# Mutating a minibinder against a Campylobacter phage integrase

The target is a phage integrase central domain-containing protein from Campylobacter, possibly just one domain of it. The site is a mostly helical surface, with hydrophobic side chains bordered by polar and basic ones.

Target sequence: MSIKEARDKKNEIKILLKTNESIREKEECDTSFRKIAEQYFLQRNDITKRTLNESIKRMENHCYPIIGDIPISNLKRSDILNVLEKIKLQKN

Starting binder, 75 residues: DDDDDDREEARELVDILEILIDILKRALILILRRRREEEEDEEERRRERFDVIERLRDIIRWAKRFVREYRRDSS

Predicted starting complex, target first:
């Protein structure tokens, strides 16, 4: 193995390690709005089951179709506004 | 009556926004907890996480203002 080949191999390994760290960070921030919301509802022990189910139904009807699959790291104010605007249009 | 329909729409919007605020607060907490565990992170990764945290804080602040203003106008 030449000195150049050894240096190139070392650099390749370093890039792979850095890429794995970036992938892990992305996975933490790439959790979808739906996944976060499901965790939130699972931990709500302070309300009745009826209230919990009504809140989940509101998310299913109004929020998840528009923002449920958006990674939390990419969620923007405009996404929330789209949810609100759709609700207002449905009332008419 | 249009006033009754507007009041019902407003209640629905407030209810949905409050649920959204709670969910976004949970997302913020999860991101902040992981930030503490990664003391030797690359500066770029810290900057990206900080940007996400600040964006979520801004959305929550904006949504809370909307709820307060609506409740005041509905009183």
């Amino acid at each position: 193995m030449s000195i150049k080949e050894a240096r190139d191999k070392k650099n390749e390994i370093k890039i792979l390690l850095k890429t794995n760290e970036s992938i892990r960070e992305k996975e933490e921030c790439d959790t979808s709005f739906r996944k976060i919301a499901e965790q939130y509802f699972l931990q709500r022990n302070d309300i009745t089951k009826r209230t919990l189910n009504e809140s989940i139904k509101r998310m299913e009807n109004h929020c998840y179709p528009i923002i449920g699959d958006i990674p939390i790291s990419n969620l923007k104010r405009s996404d929330i506004l789209n949810v609100l605007e759709k609700i207002k249009l449905q009332k008419n | 009556d249009d006033d009754d329909d507007d009041r019902e729409e407003a209640r629905e919007l407030v209810d949905i926004l409050e649920i959204l605020i709670d969910i976004l607060k949970r997302a913020l907490i999860l991101i902040l907890r992981r930030r503490r565990e990664e003391e030797e992170d690359e500066e770029e990764r810290r900057r990206e996480r900080f940007d996400v945290i600040e964006r979520l804080r801004d959305i929550i602040r904006w949504a809370k203002r909307f709820v307060r203003e609506y409740r005041r106008d509905s009183s």

Nothing here has been tested at the bench, so all structures and binding effects are model predictions. Mutations are always in the binder, and each variant is built on and compared with the best design so far, called the reference.

## 1. p.Val52Thr

Val52, in helix 2, rests against target Ser73. Predicted binding after p.Val52Thr remains comparable, so the starting design stays the reference. Threonine, similar in shape, touches target Ile72 as well as Ser73, while binder Arg45 loses its salt bridge to target Glu25.

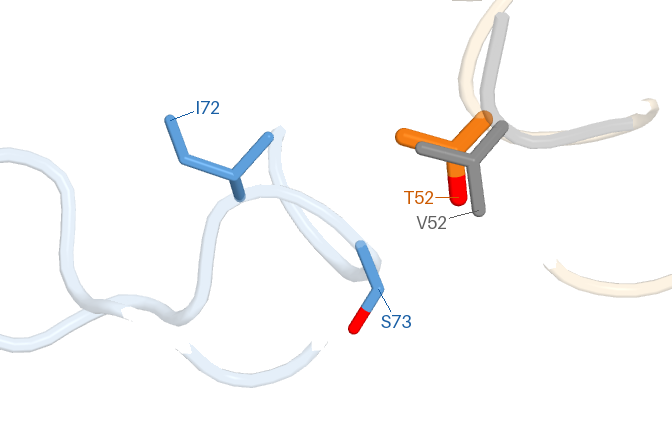
p.Val52Thr beside target Ile72 and Ser73, with the old side chain gray, the new one orange and target residues blue. In every panel, a dashed line is a polar contact in that particular model; some don't hold up in repeat predictions, and the text doesn't count them.

## 2. p.Glu12Gln

Glu12, in helix 1, hydrogen-bonds to target His62. In the model, p.Glu12Gln makes for an unchanged binder and is set aside. Glutamine keeps the bond, suggesting that the charge is dispensable.

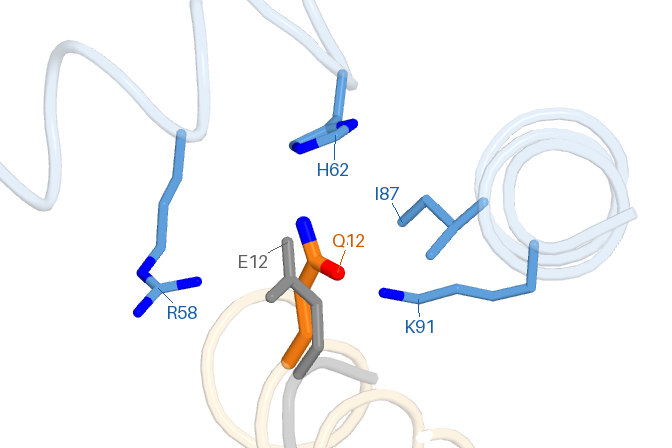
p.Glu12Gln with target Arg58, His62, Ile87 and Lys91.

## 3. p.Ile19Met + p.Glu38Gln + p.Arg45Met

Ile19, in helix 1, packs against target Phe41, Ser55 and Met59. Loop residue Glu38 has no steady partner, and Arg45, in helix 2, pairs with target Glu25. The combination seems not to matter for predicted binding and is not kept. Met19 additionally reaches target Arg58, Gln38 stays free, and Met45 touches Glu25 without a salt bridge. Gains and losses may cancel.

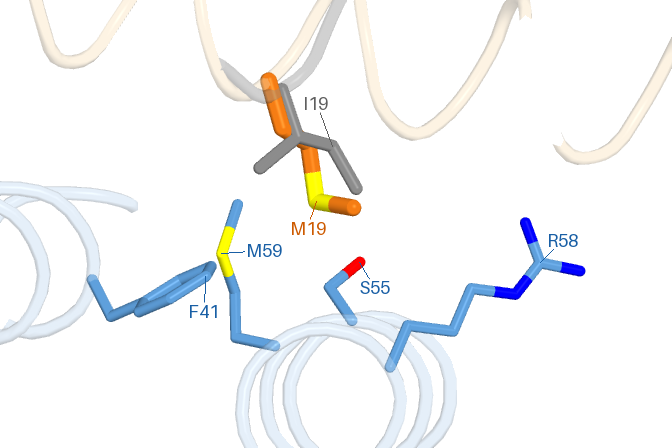
p.Ile19Met with target Phe41, Ser55, Arg58 and Met59.

## 4. p.Arg26Phe

Arg26, in helix 1, lies against target Ile36, Gln39 and Tyr40 and hydrogen-bonds to Gln43. With p.Arg26Phe, binding rises, per the model, and this becomes the reference. Phe26 packs against target Gln39, Tyr40 and Gln43, while binder Asp22 loses its hydrogen bond to Tyr40. A rigid ring probably covers this aromatic and amide surface better than a flexible, charged chain.

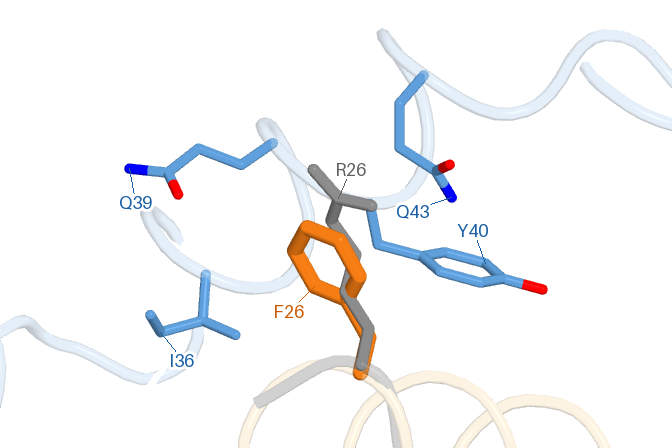
p.Arg26Phe with target Ile36, Gln39, Tyr40 and Gln43.

## 5. p.Glu8Gln + p.Glu12Val + p.Asp15Asn

Along helix 1, Glu8 grazes target Lys91, Glu12 hydrogen-bonds to His62, and Asp15 forms a salt bridge with Arg58. The modeled set appears to leave binding unaffected, so the reference stands. Gln8 has no steady contact, Val12 packs against target Arg58, and Asn15 hydrogen-bonds to that arginine. Neutral contacts can apparently stand in for charged ones here.

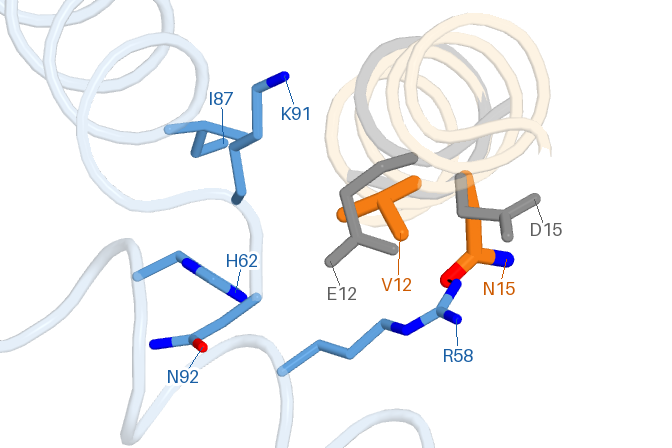
p.Glu12Val and p.Asp15Asn with target Arg58, His62, Ile87, Lys91 and Asn92.

## 6. p.Arg45Gly

In the current reference, Arg45 only brushes target Glu25. When p.Arg45Gly is applied, binding is predicted to strengthen, and the mutation is carried forward. Gly45 has no steady contact, but binder Phe66 now meets target Leu84. Glycine might let helix 2 settle differently, though the local contacts do not explain the gain.

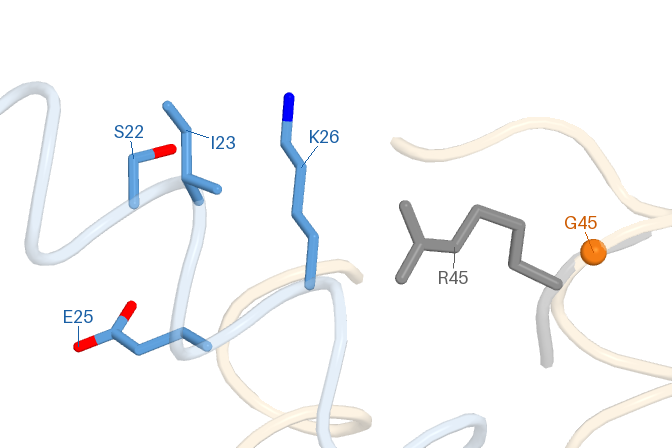
p.Arg45Gly with target Ser22, Ile23, Glu25 and Lys26.

## 7. p.Ile59Met

Ile59, in helix 2, leans on target Lys76. Computed binding after p.Ile59Met stays comparable, and isoleucine is retained. Methionine also reaches target Leu75 and Ile80, but binder Leu20 loses Ile80 and Phe66 shifts from target Leu84 to Leu81. Packing seems mainly redistributed.

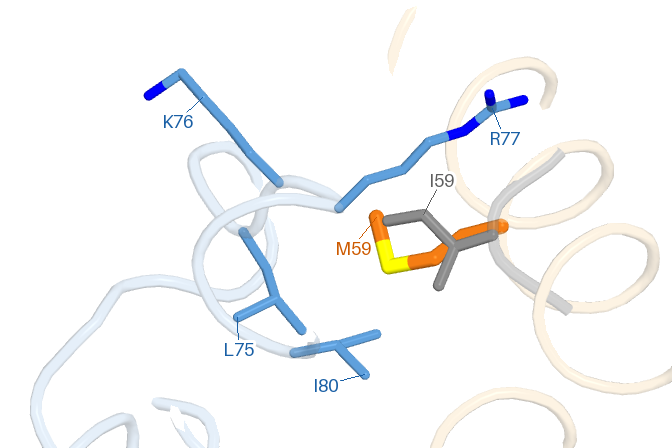
p.Ile59Met with target Leu75, Lys76, Arg77 and Ile80.

## 8. p.Arg34Trp

Arg34, in helix 1, touches target Glu25 and forms a salt bridge with Glu28. The prediction for p.Arg34Trp is an equally good binder, so arginine stays. Tryptophan packs against Glu28 without the ion pair, which is probably worth little at this edge.

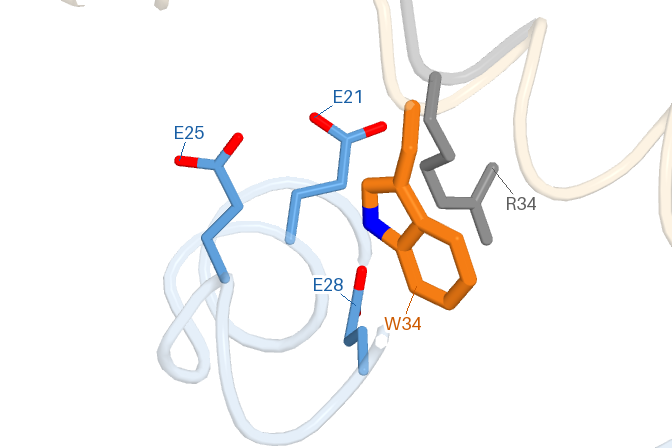
p.Arg34Trp with target Glu21, Glu25 and Glu28.

## 9. p.Glu38Lys

Glu38 sits in the loop with no lasting target contact. Reversing its charge seems not to matter for predicted binding, and the reference is unchanged. Lysine finds no partner either, consistent with a position left to solvent.

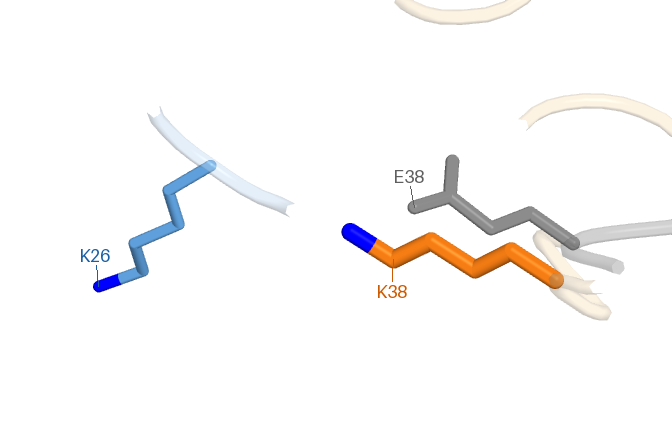
p.Glu38Lys with target Lys26.

## 10. p.Arg49Phe

Arg49, in helix 2, packs against target Cys29. With p.Arg49Phe, modeled binding holds steady, and the variant is dropped. The ring makes no steady contact, and binder Ile31 also leaves Cys29, suggesting that this target residue contributes little.

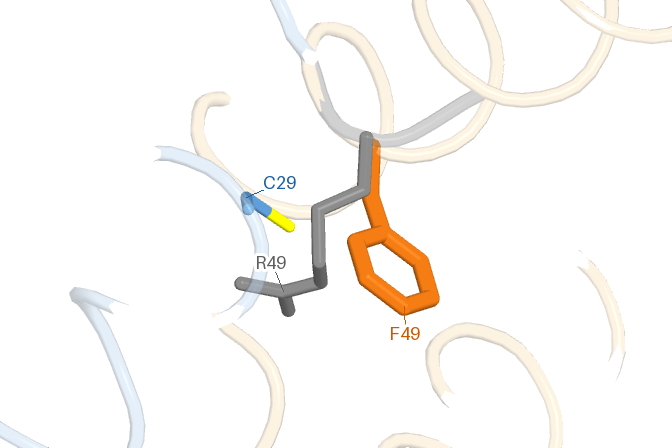
p.Arg49Phe with target Cys29.

## 11. p.Glu37Phe

Glu37, at the end of helix 1, has no regular target partner. As modeled, p.Glu37Phe appears to leave binding unaffected and is not adopted. Phenylalanine stays unengaged too, presumably lacking a surface to cover.

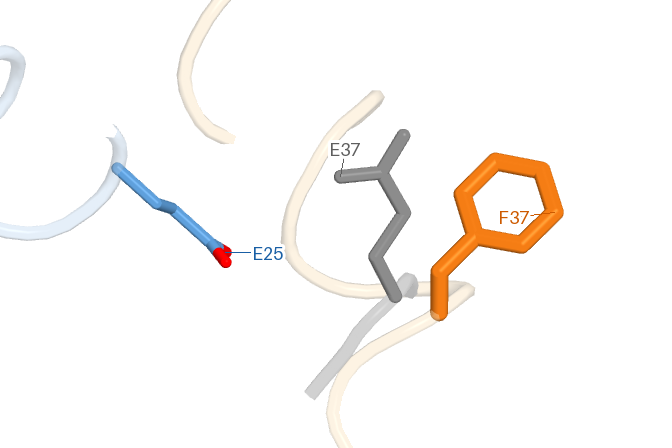
p.Glu37Phe with target Glu25.

## 12. p.Leu30Tyr

Leu30, in helix 1, skims target Glu28, Ile36 and Gln39. With p.Leu30Tyr applied, predicted binding should persist unchanged, so leucine remains. Tyr30 and binder Phe26 both pack against target Ile36, while binder Ile31 loses target Cys29. The extra bulk brings no evident return.

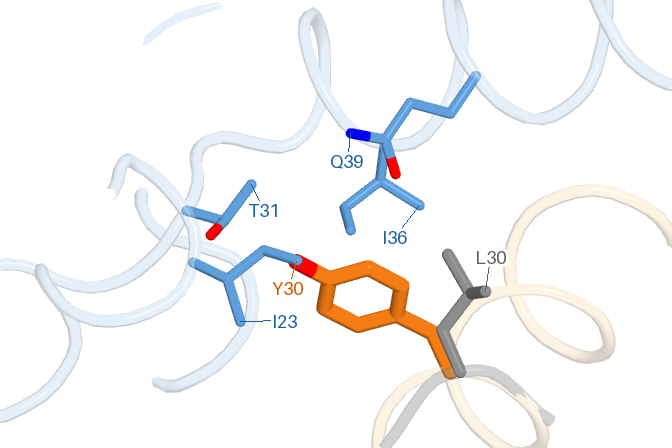
p.Leu30Tyr with target Ile23, Thr31, Ile36 and Gln39, the old binder overlaid on the new pose.

## 13. p.Glu9Thr + p.Glu42Ser + p.Val52Thr

Glu9, in helix 1, lies against target Lys88 and Lys91. Loop residue Glu42 has no steady contact, and Val52 touches target Ser73. Predicted binding after these mutations improves, and all three enter the reference. Both threonines keep their predecessors' partners, Ser42 stays free, and binder Ile59 gains target Arg77. The contacts offer no clear cause. Thr52 alone was neutral on the starting design, and neither other mutation is isolated.

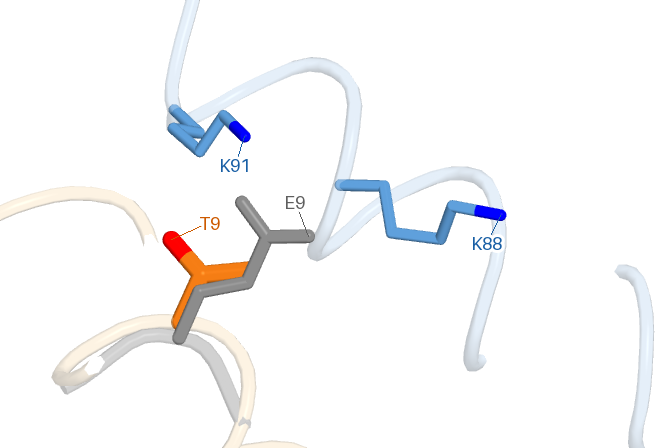
p.Glu9Thr with target Lys88 and Lys91.

## 14. p.Asp22Gly

Asp22, in helix 1, packs against target Tyr40. By prediction, p.Asp22Gly makes for an unchanged binder, and the reference stands. Glycine scarcely reaches the ring, so the aspartate's packing probably adds little.

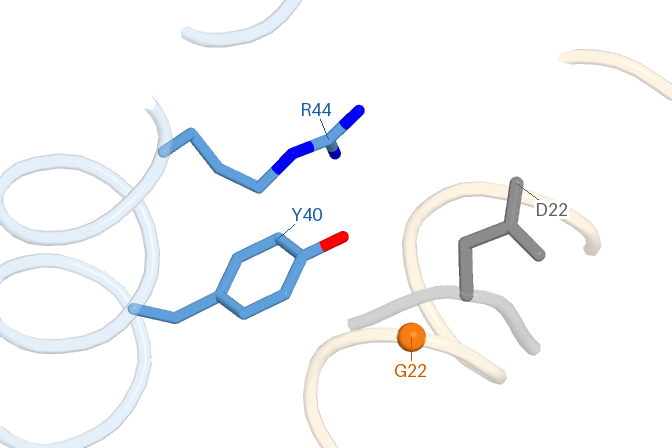
p.Asp22Gly with target Tyr40 and Arg44.

## 15. p.Asp22Glu

The reference still has Asp22 against target Tyr40. Lengthening it to glutamate seems not to matter for computed binding and is not carried forward. Glu22 keeps the same partner, again suggesting a permissive position.

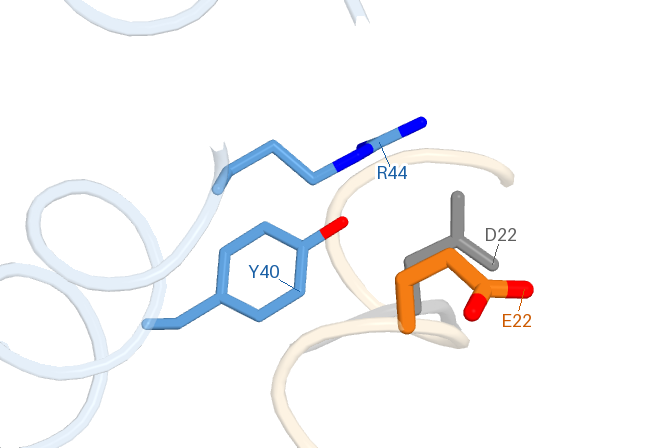
p.Asp22Glu with target Tyr40 and Arg44.

## 16. p.Asp15Ala

Asp15 packs against target Arg58 and forms a salt bridge with it. With p.Asp15Ala, binding holds steady, per the model, and aspartate stays. Alanine still touches Arg58, now joined by binder Glu12. Together with the earlier asparagine, this suggests that the ion pair is optional.

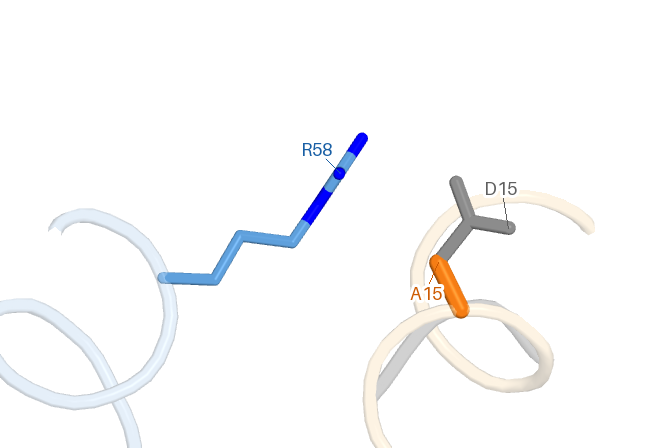
p.Asp15Ala with target Arg58.

## 17. p.Asp5Ala + p.Asp22Gly + p.Glu39Pro

Asp5, in helix 1, grazes target Lys91, Asp22 rests on target Tyr40, and loop residue Glu39 has no steady partner. The modeled combination appears to enhance binding and becomes the reference. Ala5 and Pro39 make no lasting contact, and Gly22 hardly meets Tyr40. Elsewhere, binder Ile19 regains target Phe41, and binder Arg34 pairs with target Glu28 again. Gly22 alone was neutral, so the gain seems to need one or both other mutations. Proline could stiffen the loop, but that is conjecture.

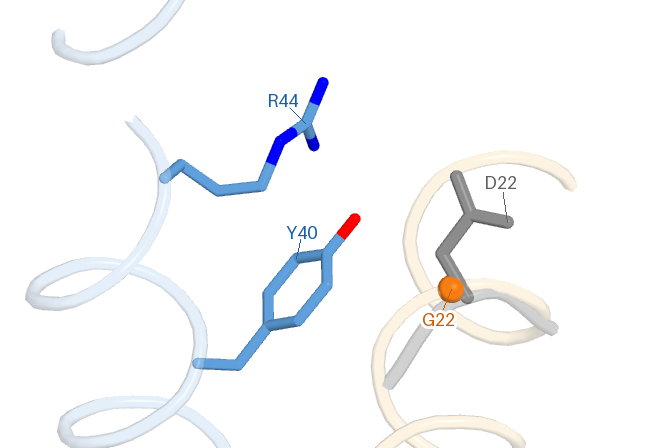
p.Asp22Gly with target Tyr40 and Arg44.

## 18. p.Trp62Met

Trp62, in helix 2, packs against target Arg77, Ile80 and Leu81. When p.Trp62Met is applied, binding is expected to strengthen, and the reference is updated. Methionine keeps those partners. Binder Asp58 gains a salt bridge to target Arg77, and binder Ile59 reaches target Leu75 and Ile80, although binder Leu20 and Arg34 lose contacts. The slimmer, flexible side chain may let helix 2 sit closer.

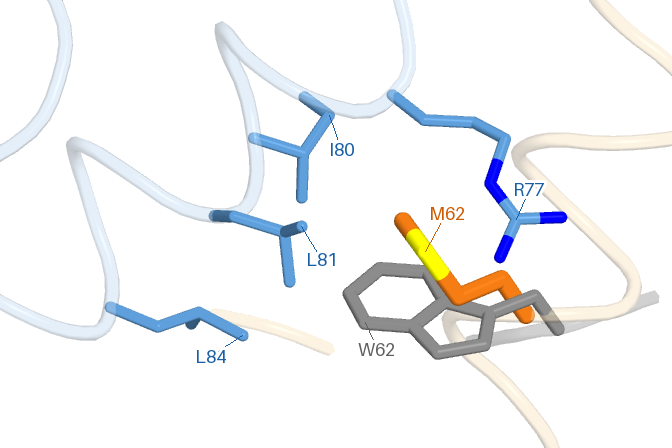
p.Trp62Met with target Arg77, Ile80, Leu81 and Leu84.

## 19. p.Arg71Gln

Arg71, late in helix 2, has no steady target contact. Predicted binding after p.Arg71Gln remains comparable, and arginine is kept. Glutamine likewise stays clear of the target, which likely explains the indifference.

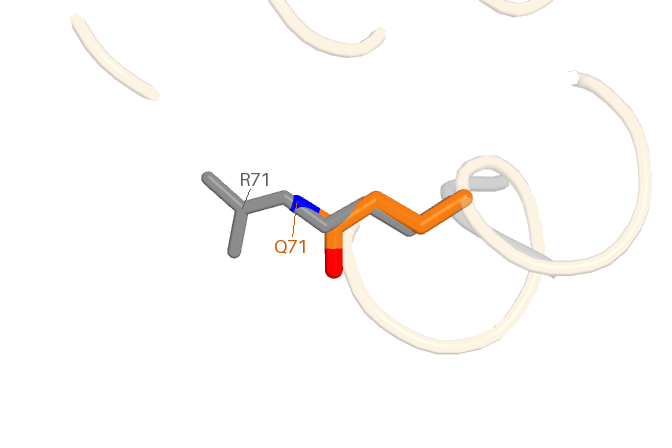
p.Arg71Gln, with no target residue close enough to draw.

## What this target wants from a binder

The best design is variant 18, predicted to bind far better than the start, with a confidently modeled interface. It carries p.Asp5Ala + p.Glu9Thr + p.Asp22Gly + p.Arg26Phe + p.Glu39Pro + p.Glu42Ser + p.Arg45Gly + p.Val52Thr + p.Trp62Met.

Final sequence: DDDDADRETARELVDILEILIGILKFALILILRRRREEPEDSEEGRRERFDTIERLRDIIRMAKRFVREYRRDSS

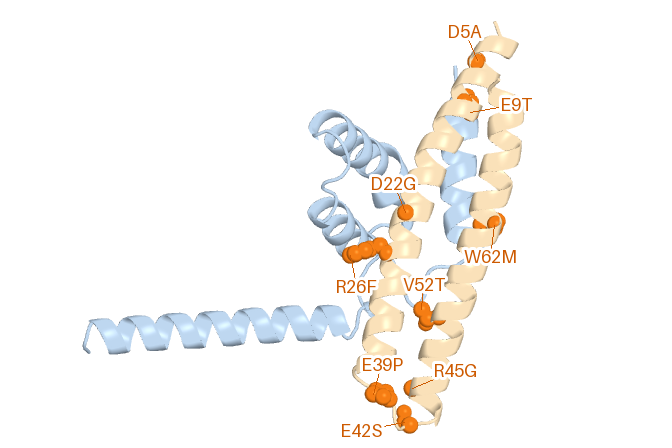
The final complex, with the target pale blue, the binder pale orange and side chains that differ from the start as orange spheres.

The predictions favor an aliphatic face on helix 1. Binder Leu13, Ile16 and Leu17 cover the patch around target Leu84 and Ile87, while binder Ile19, Leu20 and Ile23 cover target Phe33, Phe41 and Met59. Of these, only Ile19 was varied, so their importance is inferred from contacts. Beside them, binder position 26 favors phenylalanine over arginine against target Tyr40.

On helix 2, binder Leu56, Ile59, Met62 and Phe66 supply hydrophobic packing along the target stretch from Ile72 to Leu84, with methionine preferred to tryptophan at 62. Glycine is favored over arginine at binder position 45, for unclear reasons. At the rim, binder Arg55 hydrogen-bonds to the backbone of target Ser73, binder Asp58 pairs with target Arg77, and binder Tyr70 hydrogen-bonds to target Lys88.

No variant is predicted to be clearly worse than its reference, so what to avoid is mostly wasted effort. Aromatics at binder positions 30, 34, 37 and 49 bring no predicted gain, and the salt bridges from positions 15 and 34 look expendable. Binder Arg65 sits near target Arg77, an untested like-charge pairing that may be worth avoiding.